# Side-chain swaps in a minibinder against a Neisseria DUF4298 protein

The starting design is a helical minibinder of 74 residues, set against a DUF4298 domain-containing protein from Neisseria.

Target sequence: MNTLPDAAAAQARINEIQQLYREWTELLPKLEAARQDWRRGEAIMRQLEKFYFDGEYARYHQAIENGLNIDLHTAGEYSVMGEDTLWNAGAEQQALAWQWLRAAVAVLDRGGEEAV

Starting binder: RRHVSDEERAAVRAYLEQLAEEVGVPEEWRPIVVAYLFPRVVALLAAGDGPPSPRELRRLKRKVRRYLERVAAA

Modelled complex:
């Protein structure tokens, strides 16, 4: 009989764990949605990279400098014809991919993630 | 648009490898990072009618450095 835990202490600990589990169940669908957004972002980036690196950007950039009448105004955002806009977008995606990789390895690694 | 010679390609690869080390990209990441970035830098060099001017080259090098610094900080 002396092996039974104290009921009040057990109840408090179980309640604490229940709250942590609730927080996890609320976070999980947000994490899955972010993963789905990541896949969509990859598809978008492939199209942006094709435009930027396969000659089309350079051709239009030169044509606009030579007088092609194009309205580049876009409210509240950088123009994709800016020299750095699509380059920076690619850099942001790659940096975020490496951050995700590092974070995933830390979870999967059983003992060394805090070492230098 | 122009041809980028094998000599220029070798120089780009050597530069990217040196810079990735300089800015602190982890050693195990460097081959993948350089392999991804290399064809994109070559594509930018190929986009003009000839080799980049000194000003254009400095701008490209700054863009590449900032990219690698962002990856290293990730």
């Amino acid at each position: 009989m002396n092996t039974l835990p104290d009921a009040a202490a057990a109840q408090a600990r179980i309640n604490e764990i229940q709250q942590l589990y609730r927080e996890w169940t609320e976070l999980l669908p947000k994490l899955e949605a972010a993963r789905q957004d990541w896949r969509r972002g990859e598809a978008i980036m492939r199209q942006l990279e094709k435009f930027y690196f396969d000659g089309e950007y350079a051709r239009y950039h030169q044509a606009i400098e030579n007088g092609l009448n194009i309205d580049l105004h876009t409210a509240g955002e950088y123009s994709v014809m800016g020299e750095d806009t699509l380059w920076n977008a690619g850099a942001e995606q790659q940096a975020l991919a490496w951050q995700w990789l590092r974070a995933a390895v830390a979870v999967l690694d059983r003992g060394g993630e805090e070492a230098v | 648009r122009r041809h980028v010679s094998d000599e220029e390609r070798a120089a780009v690869r050597a530069y990217l490898e040196q810079l990735a080390e300089e800015v602190g990209v982890p050693e195990e990441w460097r081959p993948i990072v350089v392999a991804y970035l290399f064809p994109r830098v070559v594509a930018l060099l190929a986009a003009g009618d000839g080799p980049p001017s000194p000003r254009e080259l400095r701008r490209l090098k700054r863009k590449v450095r900032r990219y690698l610094e962002r990856v290293a900080a990730a």

The binder meets the target mainly through its second and third helices. Binder Trp29, Ile32, Val33, Val71 and Ala74 gather around target Trp98, while binder Leu37, Leu44, Lys63, Val64 and Tyr67 surround target Trp87. Salt bridges join binder Arg40, Arg59 and Lys63 to target Glu49, Glu83 and Asp84, respectively.

Every verdict on binding, like every structure here, comes from computation rather than measurement. Below, residues belong to the binder unless marked as the target's.

## Tryptophan 29 to phenylalanine, valine 71 to isoleucine

Against the running best, initially the starting design, swapping tryptophan 29 to phenylalanine and valine 71 to isoleucine is predicted to leave binding about unchanged. Phe29 stays against target Trp98 and trades target Arg102 for Leu101. Ile71 also keeps target Trp98 and reaches target Gln94 and Ala95. The wider contact brings no net benefit, and neither swap is kept.

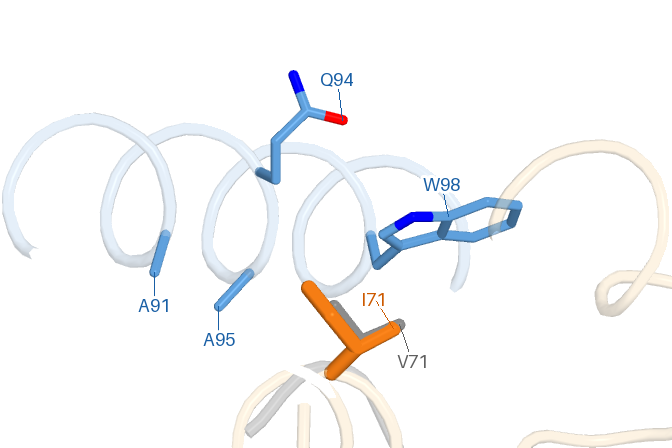
Valine 71 to isoleucine, with the old side chain gray, the new one orange, and target Ala91, Gln94, Ala95 and Trp98 blue. Here and below, any dashes link polar atoms that lie close in one sampled model; the description keeps to bonds found in a majority of the models.

## Tyrosine 36 to serine

Consider tyrosine 36 to serine, which worsens predicted binding. On the second helix, Tyr36 lies against target Gln94 and hydrogen-bonds to it and to target Glu49. The candidate cannot be placed reliably, so it is only an inference that serine is too short to fill this space.

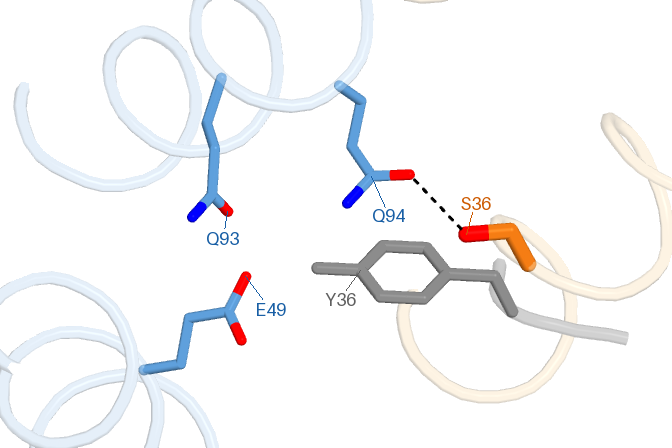
Tyrosine 36 to serine, beside target Glu49, Gln93 and Gln94.

## Tyrosine 36 to phenylalanine

Relative to the running best, tyrosine 36 to phenylalanine makes the modelled interaction neither stronger nor weaker. The ring still rests on target Gln94, but the hydrogen bonds disappear with the hydroxyl. Read alongside serine, this suggests that nonpolar contact matters more here than those bonds. The starting design stays.

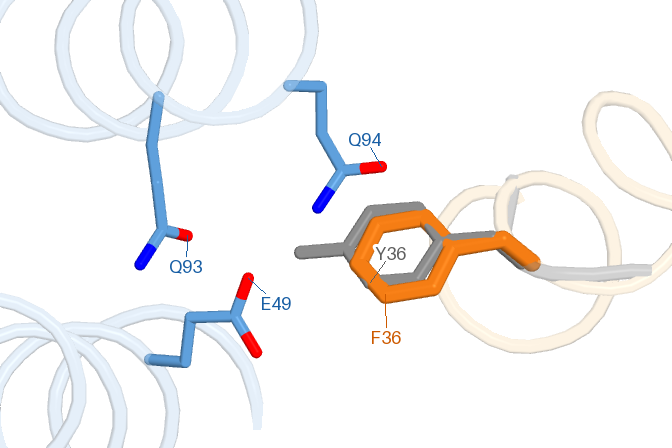
Tyrosine 36 to phenylalanine, beside target Glu49, Gln93 and Gln94.

## Tyrosine 67 to serine

Swapping tyrosine 67 to serine is predicted to give a poorer binder. From the third helix, Tyr67 covers target Trp87, Ala91 and Gln94, whereas serine offers just a hydrogen bond to that tryptophan. Nearby, Tyr36 exchanges its hydrogen bonds for one to the backbone of target Gly90, and Val71 meets target Gln94. These adjustments apparently cannot replace the ring.

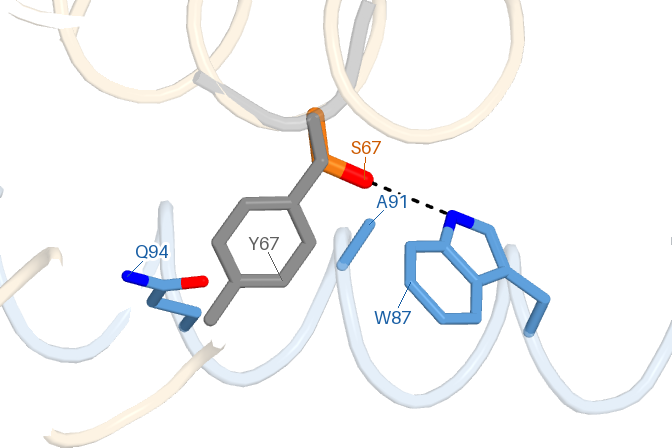
Tyrosine 67 to serine, with target Trp87, Ala91 and Gln94.

## Tryptophan 29 to phenylalanine, arginine 40 to tyrosine

Take tryptophan 29 to phenylalanine with arginine 40 to tyrosine, which greatly worsens computed binding. Arg40 pairs with target Glu49 and leans on target Phe53, and tyrosine has no charge for that pairing. Since Phe29 appears in an earlier neutral candidate, suspicion falls on Tyr40, but there is no dependable structure to show the cause.

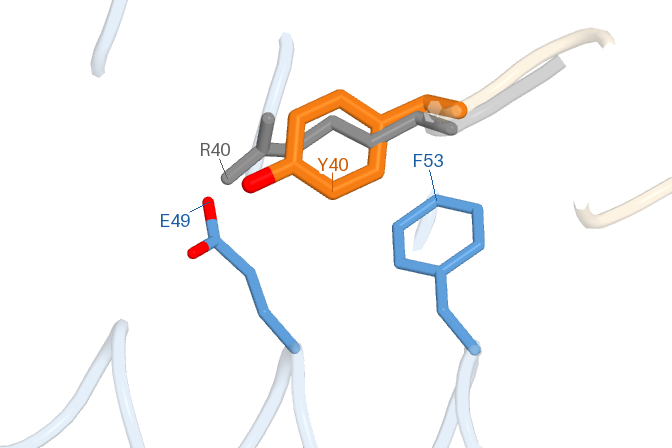
Arginine 40 to tyrosine, near target Glu49 and Phe53.

## Arginine 70 to serine

Relative to the running best, arginine 70 to serine makes the predicted interaction far weaker. Arg70 stretches along target Ala91, Glu92 and Ala95. Serine removes both length and positive charge, and either may matter, but the candidate's position on the target is too uncertain to tell.

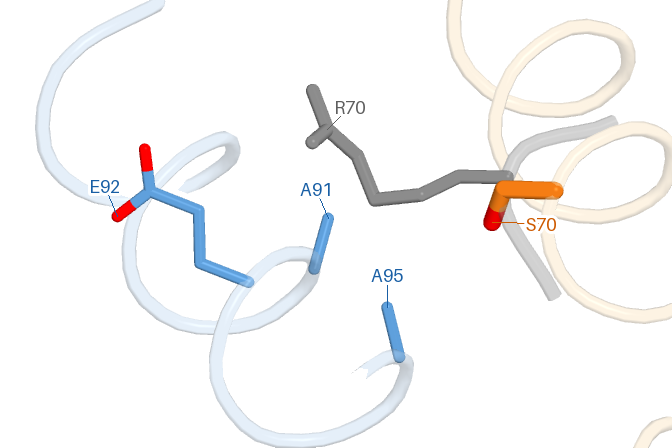
Arginine 70 to serine, with target Ala91, Glu92 and Ala95.

## Alanine 74 to aspartate

Against the running best, alanine 74 to aspartate is expected to leave a much poorer binder. The terminal Ala74 nestles among target Ala95, Trp98 and Gln99, its backbone hydrogen-bonded to target Arg102. A carboxylate may be costly to shield from water there, although no trustworthy placement of the candidate supports this.

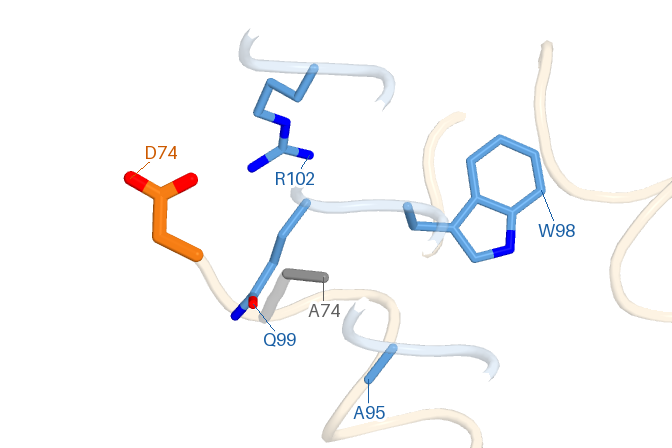
Alanine 74 to aspartate, overlaid on the earlier design's pose, with target Ala95, Trp98, Gln99 and Arg102.

## Tryptophan 29 to alanine

Consider tryptophan 29 to alanine, which improves predicted binding. The bulky indole touches target Trp98 and Arg102, while alanine touches only the tryptophan. A small residue may let the second helix settle more comfortably, though the contacts alone do not explain the gain. This candidate becomes the running best.

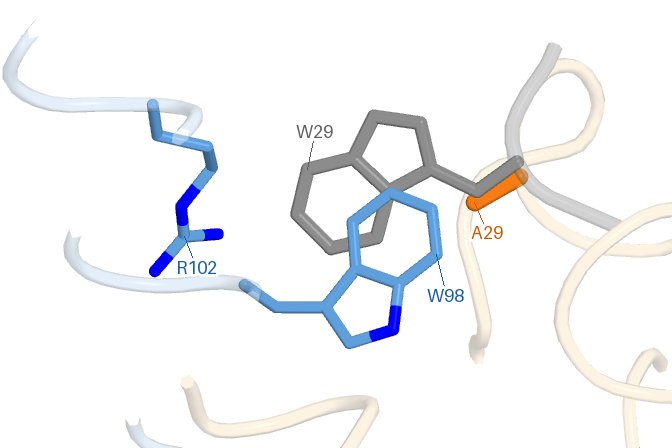
Tryptophan 29 to alanine, beside target Trp98 and Arg102.

## Tyrosine 36 to valine, arginine 40 to lysine

Relative to the Ala29 design, tyrosine 36 to valine with arginine 40 to lysine makes the modelled interaction stronger. Val36 keeps a nonpolar surface against target Gln94, and Lys40 preserves both the salt bridge to target Glu49 and the contact with target Phe53. Leu44 loses touch with target Tyr52. Smaller side chains seem sufficient here, but neither swap can be credited alone. Both are carried forward.

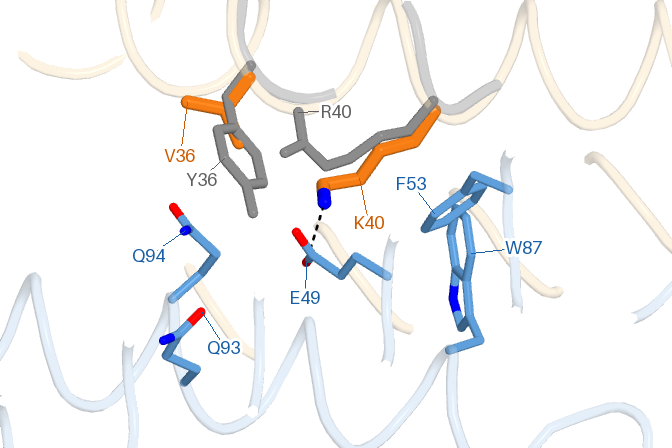
Tyrosine 36 to valine and arginine 40 to lysine, with target Glu49, Phe53, Trp87 and Gln94.

## Lysine 40 to histidine, arginine 66 to tyrosine

Swapping lysine 40 to histidine and arginine 66 to tyrosine is predicted to leave the binder about as good as before. His40 keeps target Phe53 but gives up the salt bridge. Tyr66 lies against target Asn88 and Ala91, while Arg62 takes over Arg66's pairing with target Asp84. Arg70 loses its contacts along the target helix. Gains may offset losses, and neither swap is adopted.

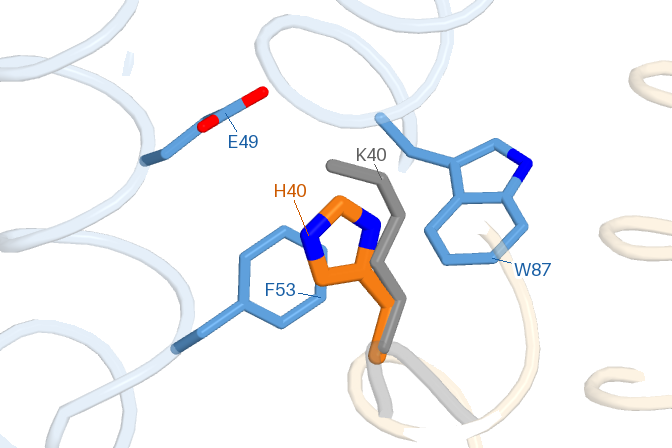
Lysine 40 to histidine, near target Glu49, Phe53 and Trp87.

## Lysine 40 to aspartate, arginine 59 to lysine

Now take lysine 40 to aspartate with arginine 59 to lysine, which sharply worsens predicted binding. Lys59 maintains the salt bridge to target Glu83. Asp40 still touches target Phe53, but puts a negative charge where lysine pairs with target Glu49. Repulsion is the likelier explanation, though the swaps are not tested separately.

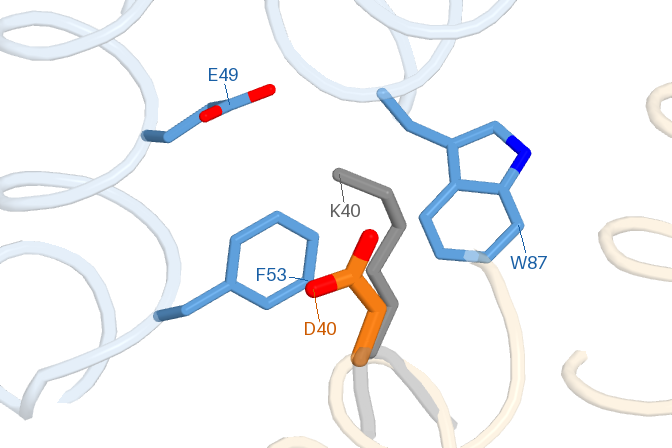
Lysine 40 to aspartate, near target Glu49, Phe53 and Trp87.

## Tyrosine 67 to phenylalanine

Compared with the running best, tyrosine 67 to phenylalanine makes the computed interaction weaker. Both rings meet target Trp87, Ala91 and Gln94, so the contacts offer no explanation. The hydroxyl appears to matter here, although its removal at position 36 is tolerated. Tyr67 stays.

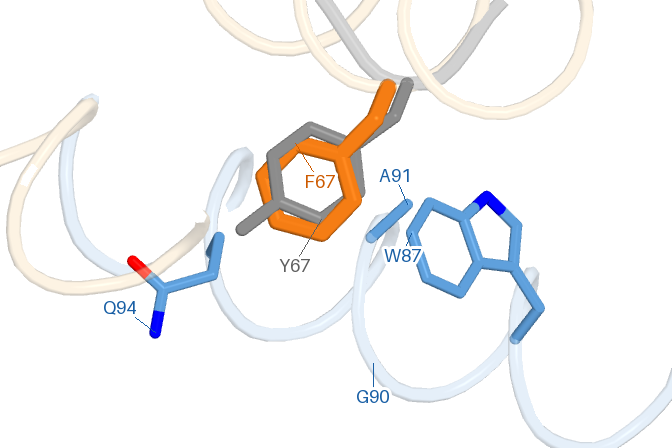
Tyrosine 67 to phenylalanine, with target Trp87, Gly90, Ala91 and Gln94.

## Alanine 29 to glutamate, alanine 47 to valine, valine 64 to tyrosine

Together, alanine 29 to glutamate, alanine 47 to valine and valine 64 to tyrosine are predicted to give a far poorer binder. Glu29 keeps target Trp98 and adds a salt bridge to target Arg102. Val47 and Tyr64 turn glancing contacts with target Ala58 and Trp87, respectively, into fuller ones. These apparent gains do not account for the loss, which might reflect crowding or partly buried charge.

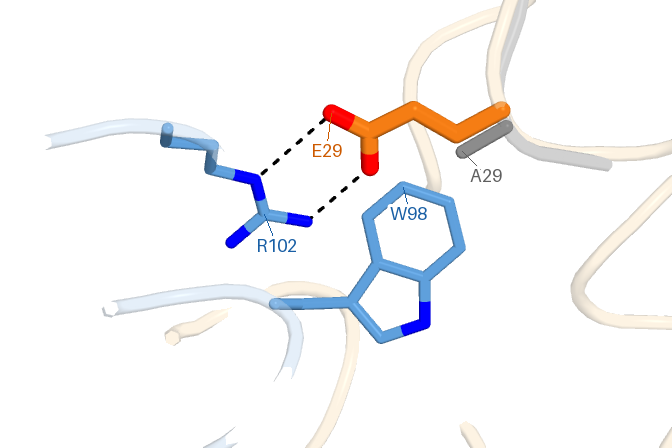
Alanine 29 to glutamate, beside target Trp98 and Arg102.

## Arginine 59 to lysine, alanine 74 to glutamine

Consider arginine 59 to lysine with alanine 74 to glutamine, which worsens expected binding. Lys59 again pairs with target Glu83. Gln74 retains alanine's contacts, reaches target Trp98 and hydrogen-bonds to target Gln99, so no lost contact explains the result. A preference for a small terminal residue would fit both glutamine and aspartate, but Lys59 may contribute.

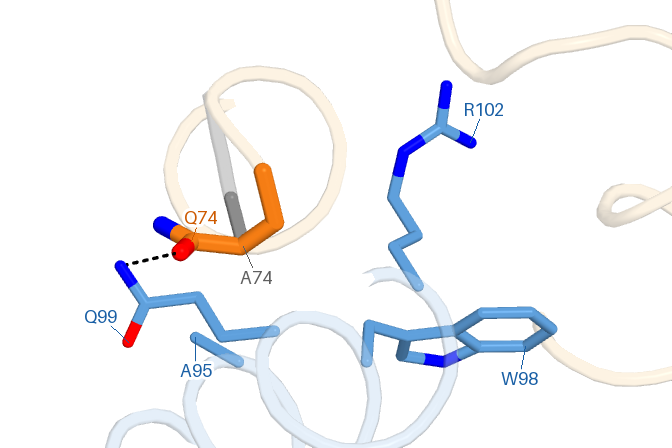
Alanine 74 to glutamine, with target Ala95, Trp98, Gln99 and Arg102.

## Alanine 29 to methionine, tyrosine 67 to isoleucine

Relative to the running best, alanine 29 to methionine with tyrosine 67 to isoleucine makes the predicted interaction much weaker. Met29, like alanine, touches target Trp98. Ile67 keeps target Trp87 and Ala91 but misses target Gln94, and Leu37 parts from target Trp87. This agrees with the other replacements of Tyr67, although renewed bulk at position 29 could also hurt.

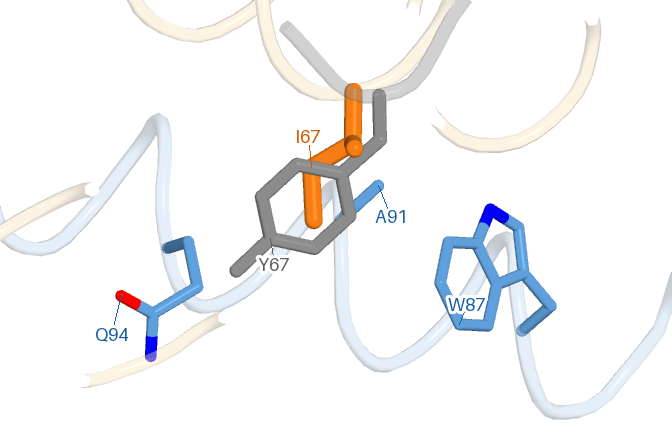
Tyrosine 67 to isoleucine, with target Trp87, Ala91 and Gln94.

## Valine 41 to isoleucine, lysine 63 to tyrosine, arginine 70 to lysine

Swapping valine 41 to isoleucine, lysine 63 to tyrosine and arginine 70 to lysine is predicted to leave a far poorer binder. Position 41 only grazes target Trp87 either way, Lys70 keeps arginine's contacts, and Leu44 regains target Tyr52.

The main chemical change is at position 63. Tyrosine keeps the contact and backbone hydrogen bond with target Trp87 and lies against target Glu83 and Asp84. However, it loses lysine's salt bridge to target Asp84 and hydrogen bonds to target Tyr52 and the backbone of target Glu83. That polar network is plausibly the main loss, though no candidate isolates it.

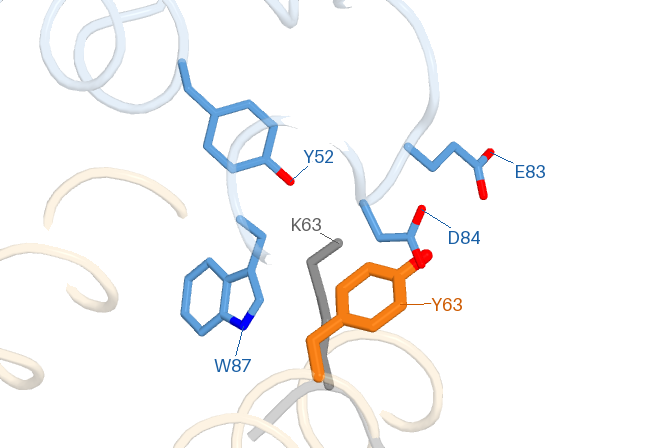
Lysine 63 to tyrosine, among target Tyr52, Glu83, Asp84 and Trp87.

## Glutamate 28 to aspartate, alanine 47 to asparagine, glycine 48 to leucine

Take glutamate 28 to aspartate, alanine 47 to asparagine and glycine 48 to leucine, which together improve modelled binding. Positions 28 and 48 make no lasting target contact before or after. At the end of the second helix, where alanine only brushes target Ala58, Asn47 rests against it and hydrogen-bonds to the backbone of target Phe53. An amide suits exposed backbone and may explain the gain, though the other swaps could act through the binder's fold. All three enter the running best.

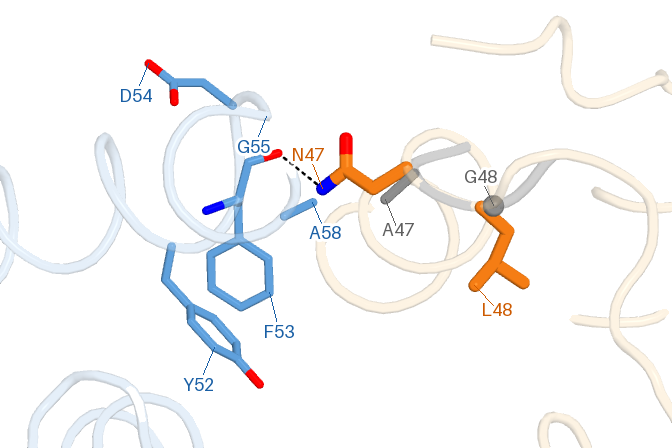
Alanine 47 to asparagine and glycine 48 to leucine, near target Tyr52, Phe53, Asp54, Gly55 and Ala58.

## Alanine 14 to glutamate, lysine 61 to arginine

Relative to this new running best, alanine 14 to glutamate with lysine 61 to arginine makes the predicted interaction neither stronger nor weaker. These sites, on the first and third helices, do not consistently engage the target in either form, which fits the outcome. Neither swap is kept.

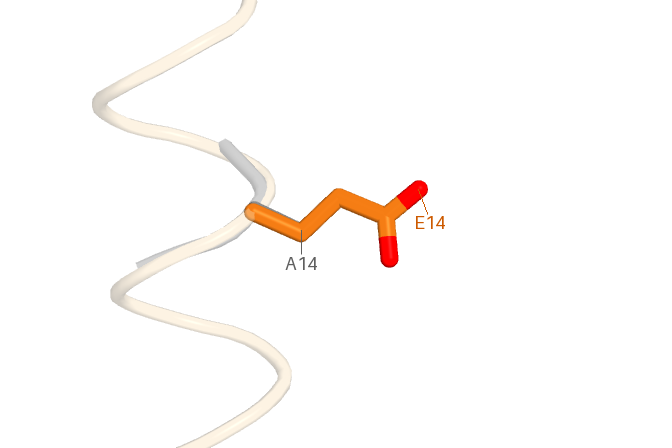
Alanine 14 to glutamate, with no target residue near enough to draw.

## Glutamate 17 to arginine, tyrosine 67 to phenylalanine, alanine 73 to arginine

Against the running best, glutamate 17 to arginine, tyrosine 67 to phenylalanine and alanine 73 to arginine are predicted to give a poorer binder. Positions 17 and 73 remain without a regular target partner, Phe67 keeps tyrosine's contacts, and Val36 regains target Gln94. The contacts do not explain the decline, but it matches the result for Phe67 alone.

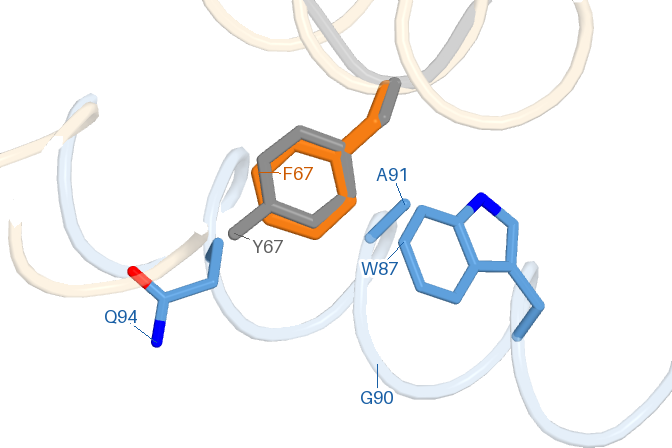
Tyrosine 67 to phenylalanine, beside target Trp87, Gly90, Ala91 and Gln94.

## The final design

The overall best carries glutamate 28 to aspartate, tryptophan 29 to alanine, tyrosine 36 to valine, arginine 40 to lysine, alanine 47 to asparagine and glycine 48 to leucine. It is predicted to bind far better than the starting design, and its interface is modelled with confidence.

Final binder: RRHVSDEERAAVRAYLEQLAEEVGVPEDARPIVVAVLFPKVVALLANLDGPPSPRELRRLKRKVRRYLERVAAA

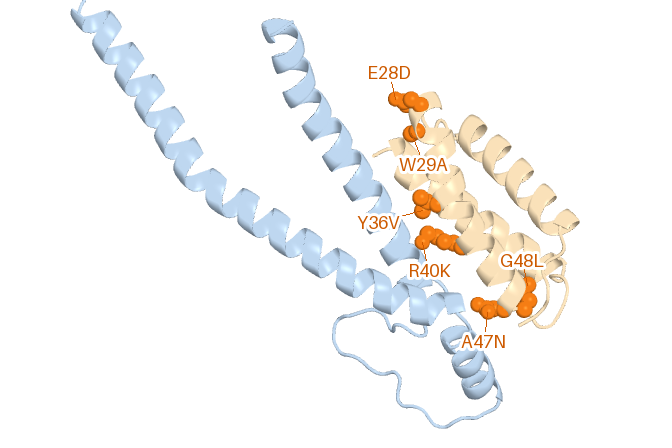
The final complex, with the target pale blue, the binder pale orange, and side chains that differ from the start as orange spheres.

## What this target wants from a binder

The predictions favor nonpolar cover for the target's aromatic residues: Ala29, Ile32 and Val33 on target Trp98, Leu37 and Leu44 on target Trp87, and Ala43 and Leu44 on target Phe53. At position 67 they favor tyrosine specifically, even over phenylalanine. Alanine suits positions 29 and 74, and a nonpolar side chain suffices at 36.

Around this core, they favor Lys40 opposite target Glu49, Lys63 opposite target Asp84, and Asn47 beside the backbone of target Phe53, although the evidence for each comes from combined swaps. Position 70 is best left as a long, positively charged arginine.

They argue against serine at 36, 67 or 70 and aspartate at 74, and less directly against an acid at 40 or tyrosine at 40 or 63. Added bulk also calls for caution, since several candidates gain contacts without gaining predicted affinity, while trimming position 29 to alanine improves it.